# Reworking a nanobody against a Bacillus Spo0E phosphatase

The target is a Spo0E family sporulation regulatory protein-aspartic acid phosphatase from Bacillus sp. AFS073361, possibly just one domain of it.

Target sequence: MDLLYIYIKENVKKRQSREMQVVKMKRYNRHLLELEIEVIRSQLIKTASEKGISHPDVLSLSQLLDSRIIALQKSDSPTV

Starting nanobody, numbered sequentially along the chain: QVQLQESGGGLVQAGGSLRLSCTVSGRIQGYSIMGWFRQAAGKGREFVAAMMWHDDNTYHTDSVKGRFTISKDSAKNTMYLQMNSLKPEDTAVYYCAHIGLEKPGGRNQVKLNWGQGTQVTVSS

Folding the sequences together gives this model.
């Protein structure tokens, strides 16, 4: 959260390259992914606690969580 | 489907306060996050604050920490953003967002819903 705040605060009056605008868009998407992960993780923990770790919903939520973590890792990699 | 309606925007002088409201219609189930994002003219949309709907966990960006407070009234299905010590840099369209889980076809998916936005303008 803090890094997105610092980046946005400094950007308002900055003479910004197109690359800095792309980094700003990536951090916006990263923040959404972090919130999605928190929703999924919270529901996964609750479902496992209430229904047991073998419940089919636990597997479904775990797979969804994995997909969001992979997306977050890709958003962290400044590839080419 | 969750639908979101923002209100409470307007024109305010620097140093002033506003409270935004986001009323949720439709069914909220499971864990979800409600949040506020903002978009200044010609800029990208940025995170402001969020909270877990079913507990008291809150998240704020540092630019608003100590000035803005997110809260809810579960009986009214309403989230609030209390904005104090407003600065011209806070001028933006403010959007309410809901991030939740749905099971279309029996499979969990994340669903993101946005409100239509409310304008906040902070003058010097």
């Amino acid at each position: 959260m803090d890094l997105l705040y610092i980046y946005i605060k400094e950007n308002v009056k900055k003479r910004q390259s197109r690359e800095m605008q792309v980094v700003k868009m990536k951090r916006y998407n990263r923040h959404l992914l972090e919130l999605e992960i928190e929703v999924i993780r919270s529901q996964l923990i609750k479902t496992a606690s209430e229904k047991g770790i073998s419940h089919p919903d636990v597997l479904s939520l775990s797979q969804l969580l994995d997909s969001r973590i992979i997306a977050l890792q890709k958003s962290d990699s400044p590839t080419v | 489907q969750v639908q979101l309606q923002e209100s409470g925007g307007g024109l305010v002088q620097a140093g002033g306060s506003l409270r935004l409201s986001c009323t949720v219609s439709g069914r909220i189930q499971g864990y979800s996050i409600m949040g506020w994002f903002r978009q200044a003219a010609g800029k990208g949309r940025e995170f402001v604050a969020a909270m877990m709907w079913h507990d008291d966990n809150t998240y704020h960006t540092d630019s608003v920490k100590g000035r803005f407070t997110i809260s809810k009234d579960s009986a009214k299905n309403t989230m609030y953003l209390q904005m104090n010590s407003l600065k011209p840099e806070d001028t933006a369209v403010y959007y309410c967002a809901h991030i939740g889980l749905e099971k279309p076809g029996g499979r969990n998916q994340v669903k993101l819903n946005w409100g239509q936005g409310t304008q906040v303008t902070v003058s010097s």

Every structure and binding outcome here is a computed prediction, with no laboratory measurement behind it.

## 1. Y59T

In the starting design, our first reference, CDR2 residue Tyr59 only grazes the target's Glu38. Replacing it with threonine is predicted to be very harmful. The mutant cannot be placed reliably on the target, a loss that so light a contact does not explain.

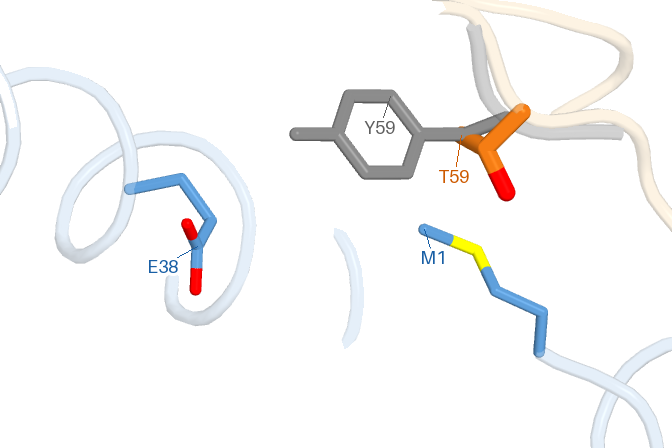
Y59T overlaid on the reference pose, with the old side chain gray, the new one orange and target Met1 and Glu38 blue. In every panel, a dashed line is a polar contact in that particular model; only those that persist from model to model count as bonds in the text.

## 2. N108H

Asn108 in CDR3 hydrogen-bonds to target Ser60 and rests against Leu61. With histidine, predicted binding is stronger, and this mutant becomes the reference. His108 keeps those interactions, adds a backbone hydrogen bond with Ser60 and reaches target Asp57. Its ring probably helps by offering more surface while remaining polar.

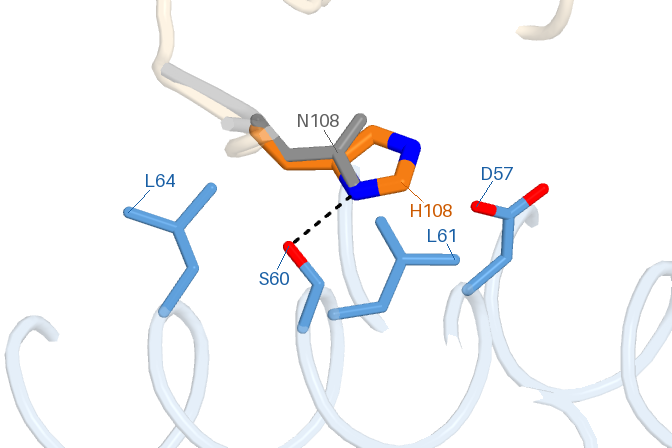
N108H with target Asp57, Ser60, Leu61 and Leu64.

## 3. I33F+A50S+R107K

Ile33 in CDR1 lies against target Leu35 and Val39, Ala50 in CDR2 meets Leu35, and Arg107 in CDR3 brushes Ser60. The combination is predicted to be harmful and is dropped. The new residues keep the same partners, but the binder's Phe47 loses Leu35. Extra bulk or a hydroxyl may disturb this hydrophobic patch.

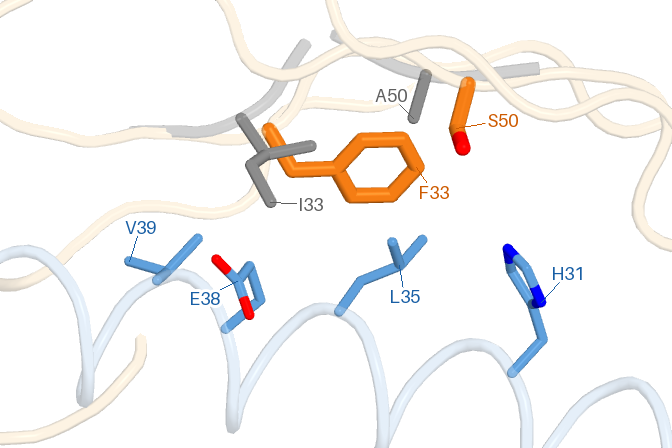
I33F and A50S with target His31, Leu35, Glu38 and Val39.

## 4. G30E+M52K+Q109S

Gly30 in CDR1 skims target Gln43, Met52 in CDR2 leans on Glu38, and Gln109 in CDR3 just reaches Leu64. Predicted binding is stronger, so all three changes enter the reference.

Glu30 forms a salt bridge with target Lys46. Lys52 forms one with Glu38 and hydrogen-bonds to Ser42, although it sits near the target's like-charged Arg41. Ser109 stays peripheral. Charge pairing is a plausible reason for the gain, but no single change can be credited.

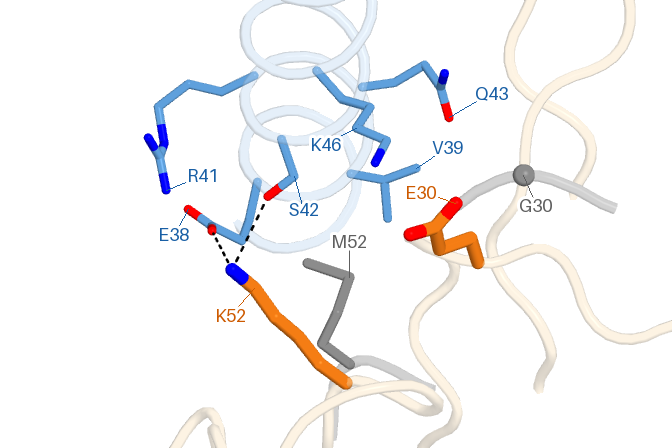
M52K and G30E with target Glu38, Val39, Arg41, Ser42, Gln43 and Lys46.

## 5. Y31Q+Y59K+L101Y

Tyr31 in CDR1 covers target Ser42 and Lys46, Tyr59 now grazes Leu35, and Leu101 in CDR3 sits against Val39, Ile40 and Gln43. Predicted binding is much weaker, and the reference stands.

Gln31 hydrogen-bonds to target Gln43 and Lys59 pairs with Glu34. However, Tyr101 trades Val39 and Ile40 for Leu61, and the binder's Phe47 leaves Leu35. The new polar bonds apparently cannot repay the lost packing.

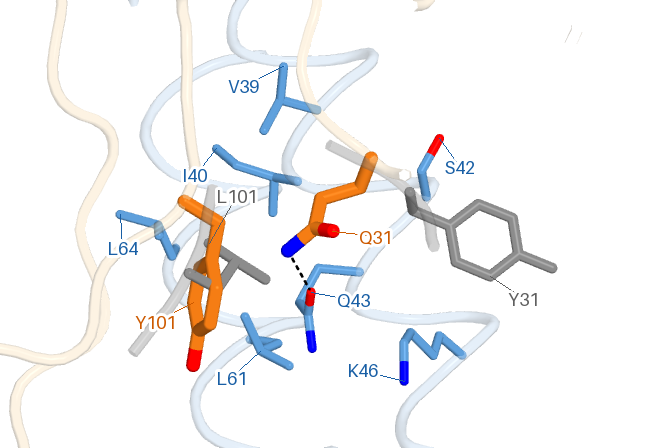
L101Y and Y31Q with target Val39, Ile40, Ser42, Gln43, Lys46, Leu61 and Leu64.

## 6. Y31G

This change removes the side chain that covers target Ser42 and Lys46. It is predicted to be very harmful and is discarded. No dependable binding arrangement emerges, suggesting that the ring anchors CDR1 or holds it in shape.

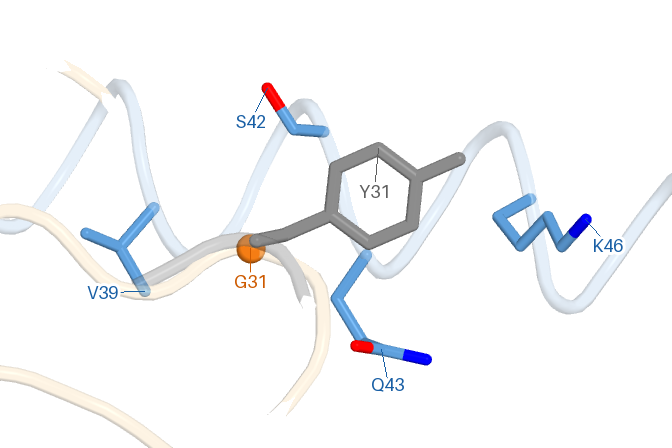
Y31G overlaid on the reference pose, with target Val39, Ser42, Gln43 and Lys46.

## 7. A50I+K103R+L112V

Ala50 touches target Leu35, while in CDR3 Lys103 forms a salt bridge with Asp57 and Leu112 rests on Leu32. Predicted binding is far weaker, so none is kept.

Arg103 preserves the bridge and Ile50 still meets Leu35, but Val112 hardly reaches Leu32. The binder's Phe47 and Leu101 lose Leu35 and Ile40, respectively, though its Val110 gains Leu64. Crowding at 50 and a gap at 112 could both contribute.

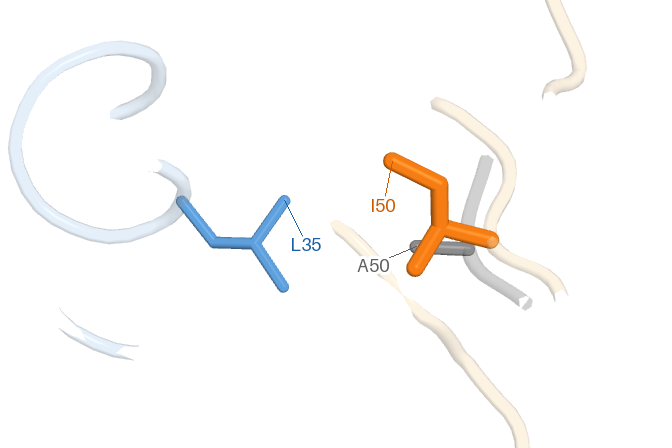
A50I with target Leu35.

## 8. Y31R

Arginine replaces the ring lying over target Ser42 and Lys46. The change is predicted to be very harmful and is rejected. The binder shifts, Arg31 meets target Asn11 instead, and the bridge from Glu30 to target Lys46 disappears. A flexible positive side chain probably makes a poor neighbor for that lysine.

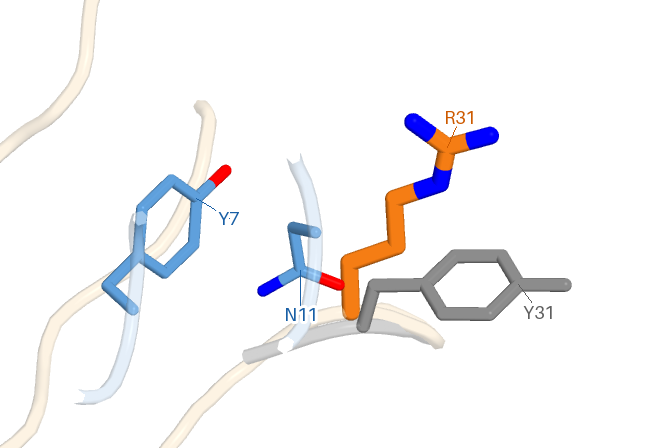
Y31R with target Tyr7 and Asn11, the old binder overlaid on the new pose.

## 9. Y59H+S109Y+V110I

Tyr59 and Ser109 lightly touch target Leu35 and Leu64, respectively, and Val110 in CDR3 nestles against Glu36 and Ile40. The set is predicted to be harmless but brings no gain, so the reference stays.

Ile110 keeps valine's partners, Tyr109 remains peripheral, and His59 brushes target His31. Since threonine fared so badly at 59, a flat ring may be what matters there.

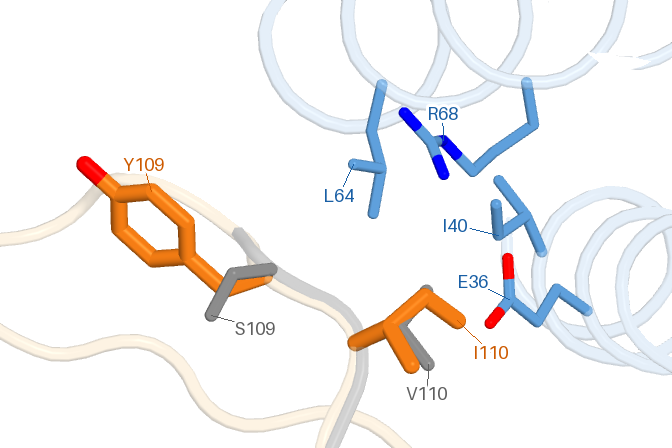
V110I and S109Y with target Glu36, Ile40, Leu64 and Arg68.

## 10. I99V+G100N+L112A

Within CDR3, Ile99 spans target Leu35, Glu36 and Val39, Gly100 skims Val39, and Leu112 meets Leu32. Predicted binding is much weaker, and the mutant is set aside. Its position on the target is uncertain. Two hydrophobic side chains shrink, and losing glycine may strain the loop, but these effects cannot be separated.

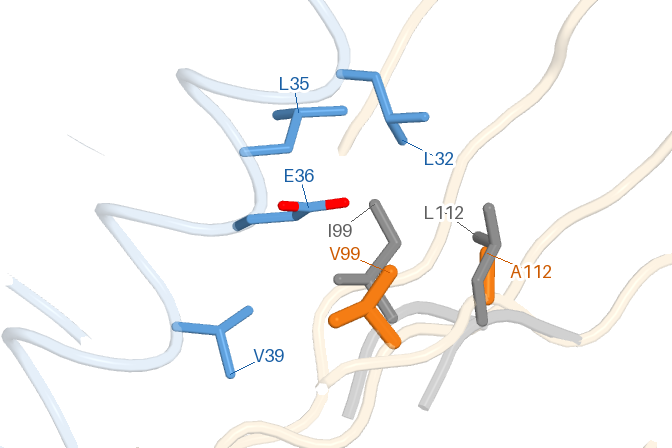
I99V and L112A overlaid on the reference pose, with target Leu32, Leu35, Glu36 and Val39.

## 11. Y31E+I99L+G106R

Tyr31 lies over target Ser42 and Lys46, Ile99 over Leu35, Glu36 and Val39, and Gly106 in CDR3 grazes Ser60. Together the changes are predicted to be very harmful and go no further.

The binder shifts: Glu31 contacts target Gln43 and Lys46, Leu99 exchanges Val39 for Leu32, and Arg106 stays marginal. Losing the ring at 31 is a likely contributor, given the single changes there.

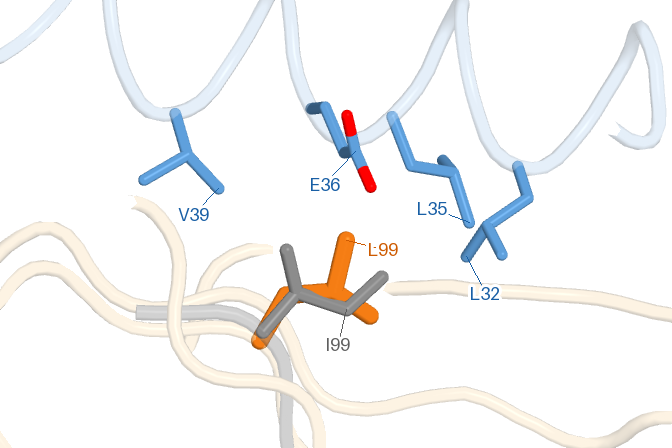
I99L with target Leu32, Leu35, Glu36 and Val39.

## 12. S32T+K103R+H108V

Ser32 in CDR1 brushes target Val39, Lys103 pairs with Asp57, and His108 hydrogen-bonds to Ser60 between Asp57 and Leu61. Predicted binding drops sharply, leaving the reference in place.

Thr32 finds no lasting partner, and Arg103 keeps the bridge. Val108 touches target Ser60, Leu61 and Leu64 without hydrogen bonding, and the binder's Leu101 loses Ile40. Any of the three changes could be responsible.

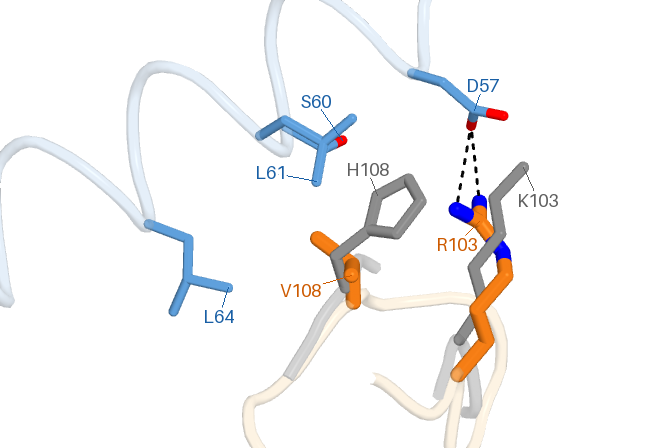
H108V and K103R with target Asp57, Ser60, Leu61 and Leu64.

## 13. Y31F+K52R+H108P

Tyr31 covers target Ser42 and Lys46, Lys52 bonds with Glu38 and Ser42, and His108 bonds with Ser60. This combination is predicted to be harmless, with no advantage, and is not adopted.

Phe31 keeps the ring's contacts and adds target Gln43, suggesting that the hydroxyl is dispensable. Arg52 retains only the Ser42 bond, Pro108 lies against Ser60, Leu61 and Leu64, and the binder's Lys103 loses its bridge. The lost polar bonds therefore look replaceable, at least in this combination.

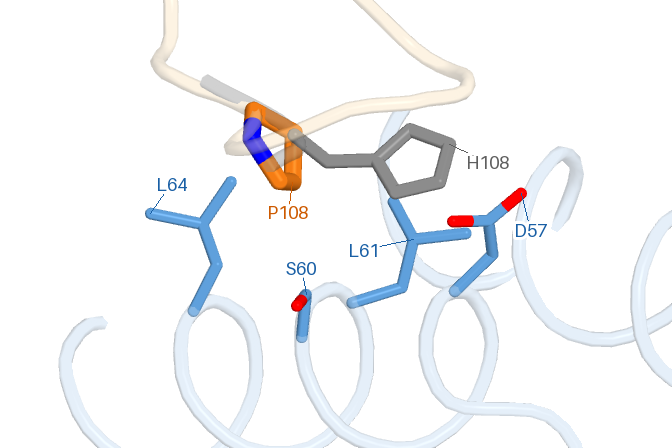
H108P with target Asp57, Ser60, Leu61 and Leu64.

## 14. R107L

Arg107 has only glancing contact with target Ser60 and Gln63. Leucine leaves predicted binding about the same and is not retained. Leu107 still brushes Ser60, so this edge position seems not to need a charge. The bridge from Glu30 to target Lys46 also vanishes without evident cost.

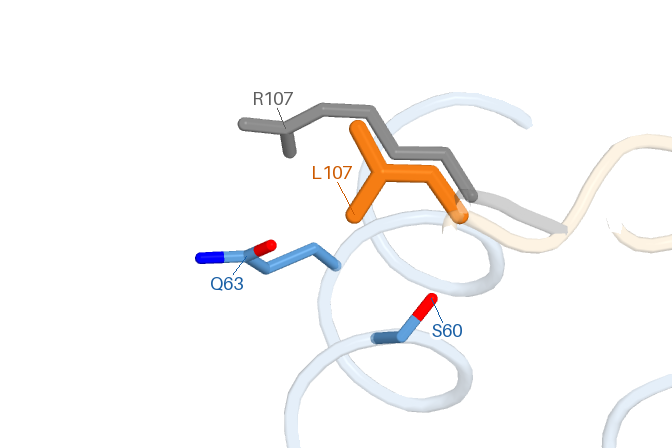
R107L with target Ser60 and Gln63.

## 15. S32Y+K52Y+K103H

Ser32 grazes target Val39, while Lys52 and Lys103 form salt bridges with Glu38 and Asp57. The mutant is predicted to bind far more weakly and is dropped.

Both bridges become hydrogen bonds, Tyr32 remains marginal, and the binder's Ile99 loses Val39. Mutant 13 tolerated losing those bridges, so removing the positive charges themselves, or adding bulk, may matter more.

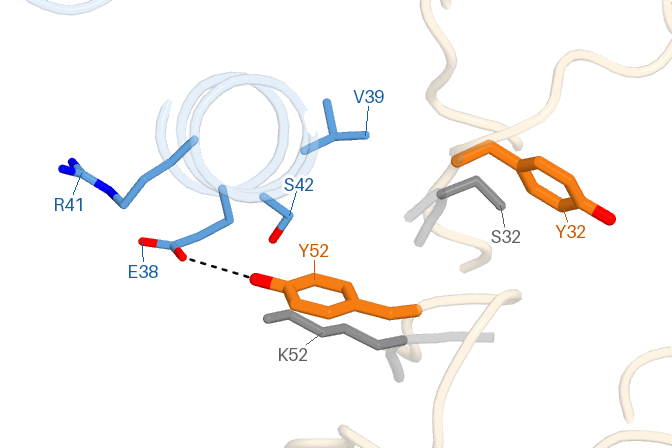
K52Y and S32Y with target Glu38, Val39, Arg41 and Ser42.

## 16. Y59V+L101R+L112V

Tyr59 skims target Leu35, Leu101 sits against Val39, Ile40 and Gln43, and Leu112 touches Leu32. The set is predicted to be very harmful and is discarded. No trustworthy complex results. Losing the ring at 59, putting a charge on a hydrophobic patch and shortening 112 are all plausible causes.

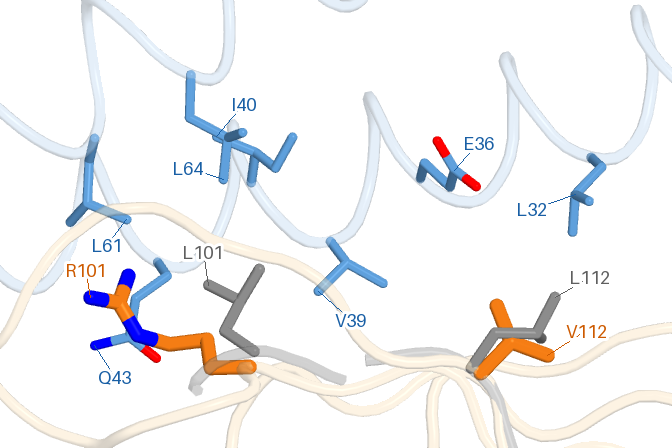
L101R and L112V overlaid on the reference pose, with target Leu32, Glu36, Val39, Ile40, Gln43, Leu61 and Leu64.

## 17. N57T+R107I+L112H

Asn57 in CDR2 has no consistent target partner, Arg107 brushes target Ser60 and Gln63, and Leu112 rests on Leu32. The combination is predicted to be helpful and becomes the reference.

His112 keeps Leu32 and adds a hydrogen bond to target Glu36, while Thr57 and Ile107 contribute little contact. The binder's Val110 gains Leu64 as its Leu101 loses Ile40. Histidine's mix of bulk and polarity is the likeliest explanation, though it is not tested alone.

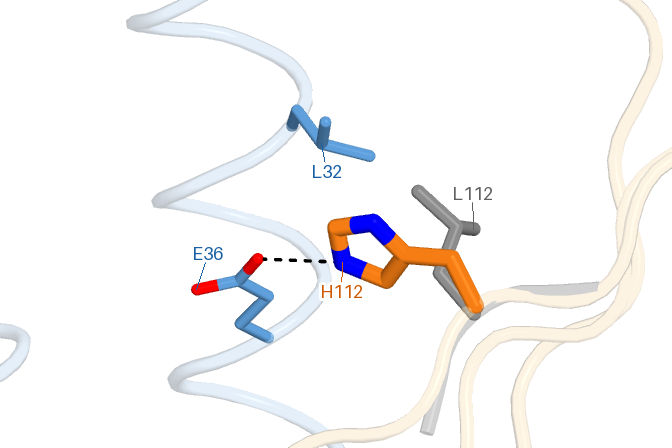
L112H with target Leu32 and Glu36.

## 18. I33E+Y59R+S109L

Ile33 lies against target Leu35 and Val39, Tyr59 now rests on Leu35, and Ser109 just reaches Leu64. Predicted binding is much weaker, and the reference holds. The mutant has no reliable placement, perhaps because it brings charges to the hydrophobic surface around Leu35 and removes the ring at 59.

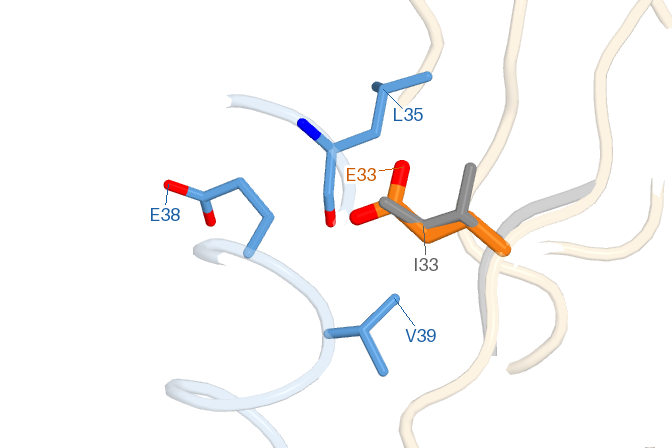
I33E overlaid on the reference pose, with target Leu35, Glu38 and Val39.

## What this target wants

The best design is mutant 17, which carries G30E+M52K+N57T+R107I+N108H+Q109S+L112H. Its predicted binding is much stronger than the starting design's, and its modelled interface is moderately confident.

Final sequence: QVQLQESGGGLVQAGGSLRLSCTVSGRIQEYSIMGWFRQAAGKGREFVAAMKWHDDTTYHTDSVKGRFTISKDSAKNTMYLQMNSLKPEDTAVYYCAHIGLEKPGGIHSVKHNWGQGTQVTVSS

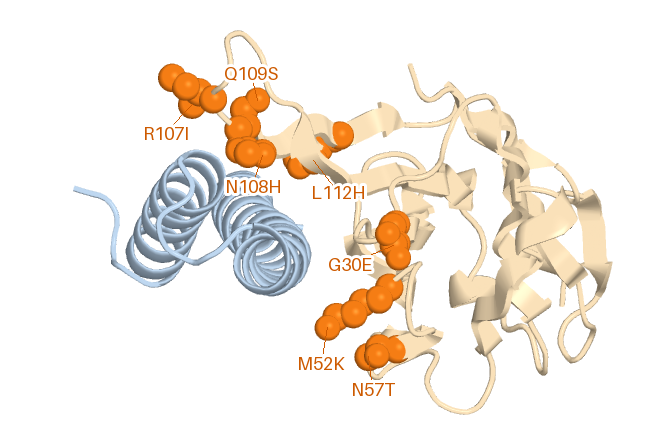
The final complex, with the target pale blue, the binder pale orange and side chains that differ from the start as orange spheres.

The predictions favor close hydrophobic packing on the target's helices. Binder Ile33, Phe47, Ala50, Ile99, Leu101 and Val110 cover the surface formed by target Leu32, Leu35, Val39 and Ile40, while framework Phe37 and Arg45 meet target Tyr28. Rings are preferred at binder positions 31 (tyrosine or phenylalanine) and 59 (tyrosine or histidine).

Around that core, they favor histidine at 108, facing target Ser60, and probably at 112, facing Leu32 and Glu36. Lysines at 52 and 103 complement target Glu38 and Asp57, although their salt bridges appear dispensable in some settings. Binder positions 107 and 109 seem permissive.

Above all, the predictions argue against losing the ring at 31 or 59. With less certainty, since these changes come only in combinations, they also disfavor enlarging Ala50, shrinking 99 or 112, replacing Lys103, and putting charges at 33 or 101.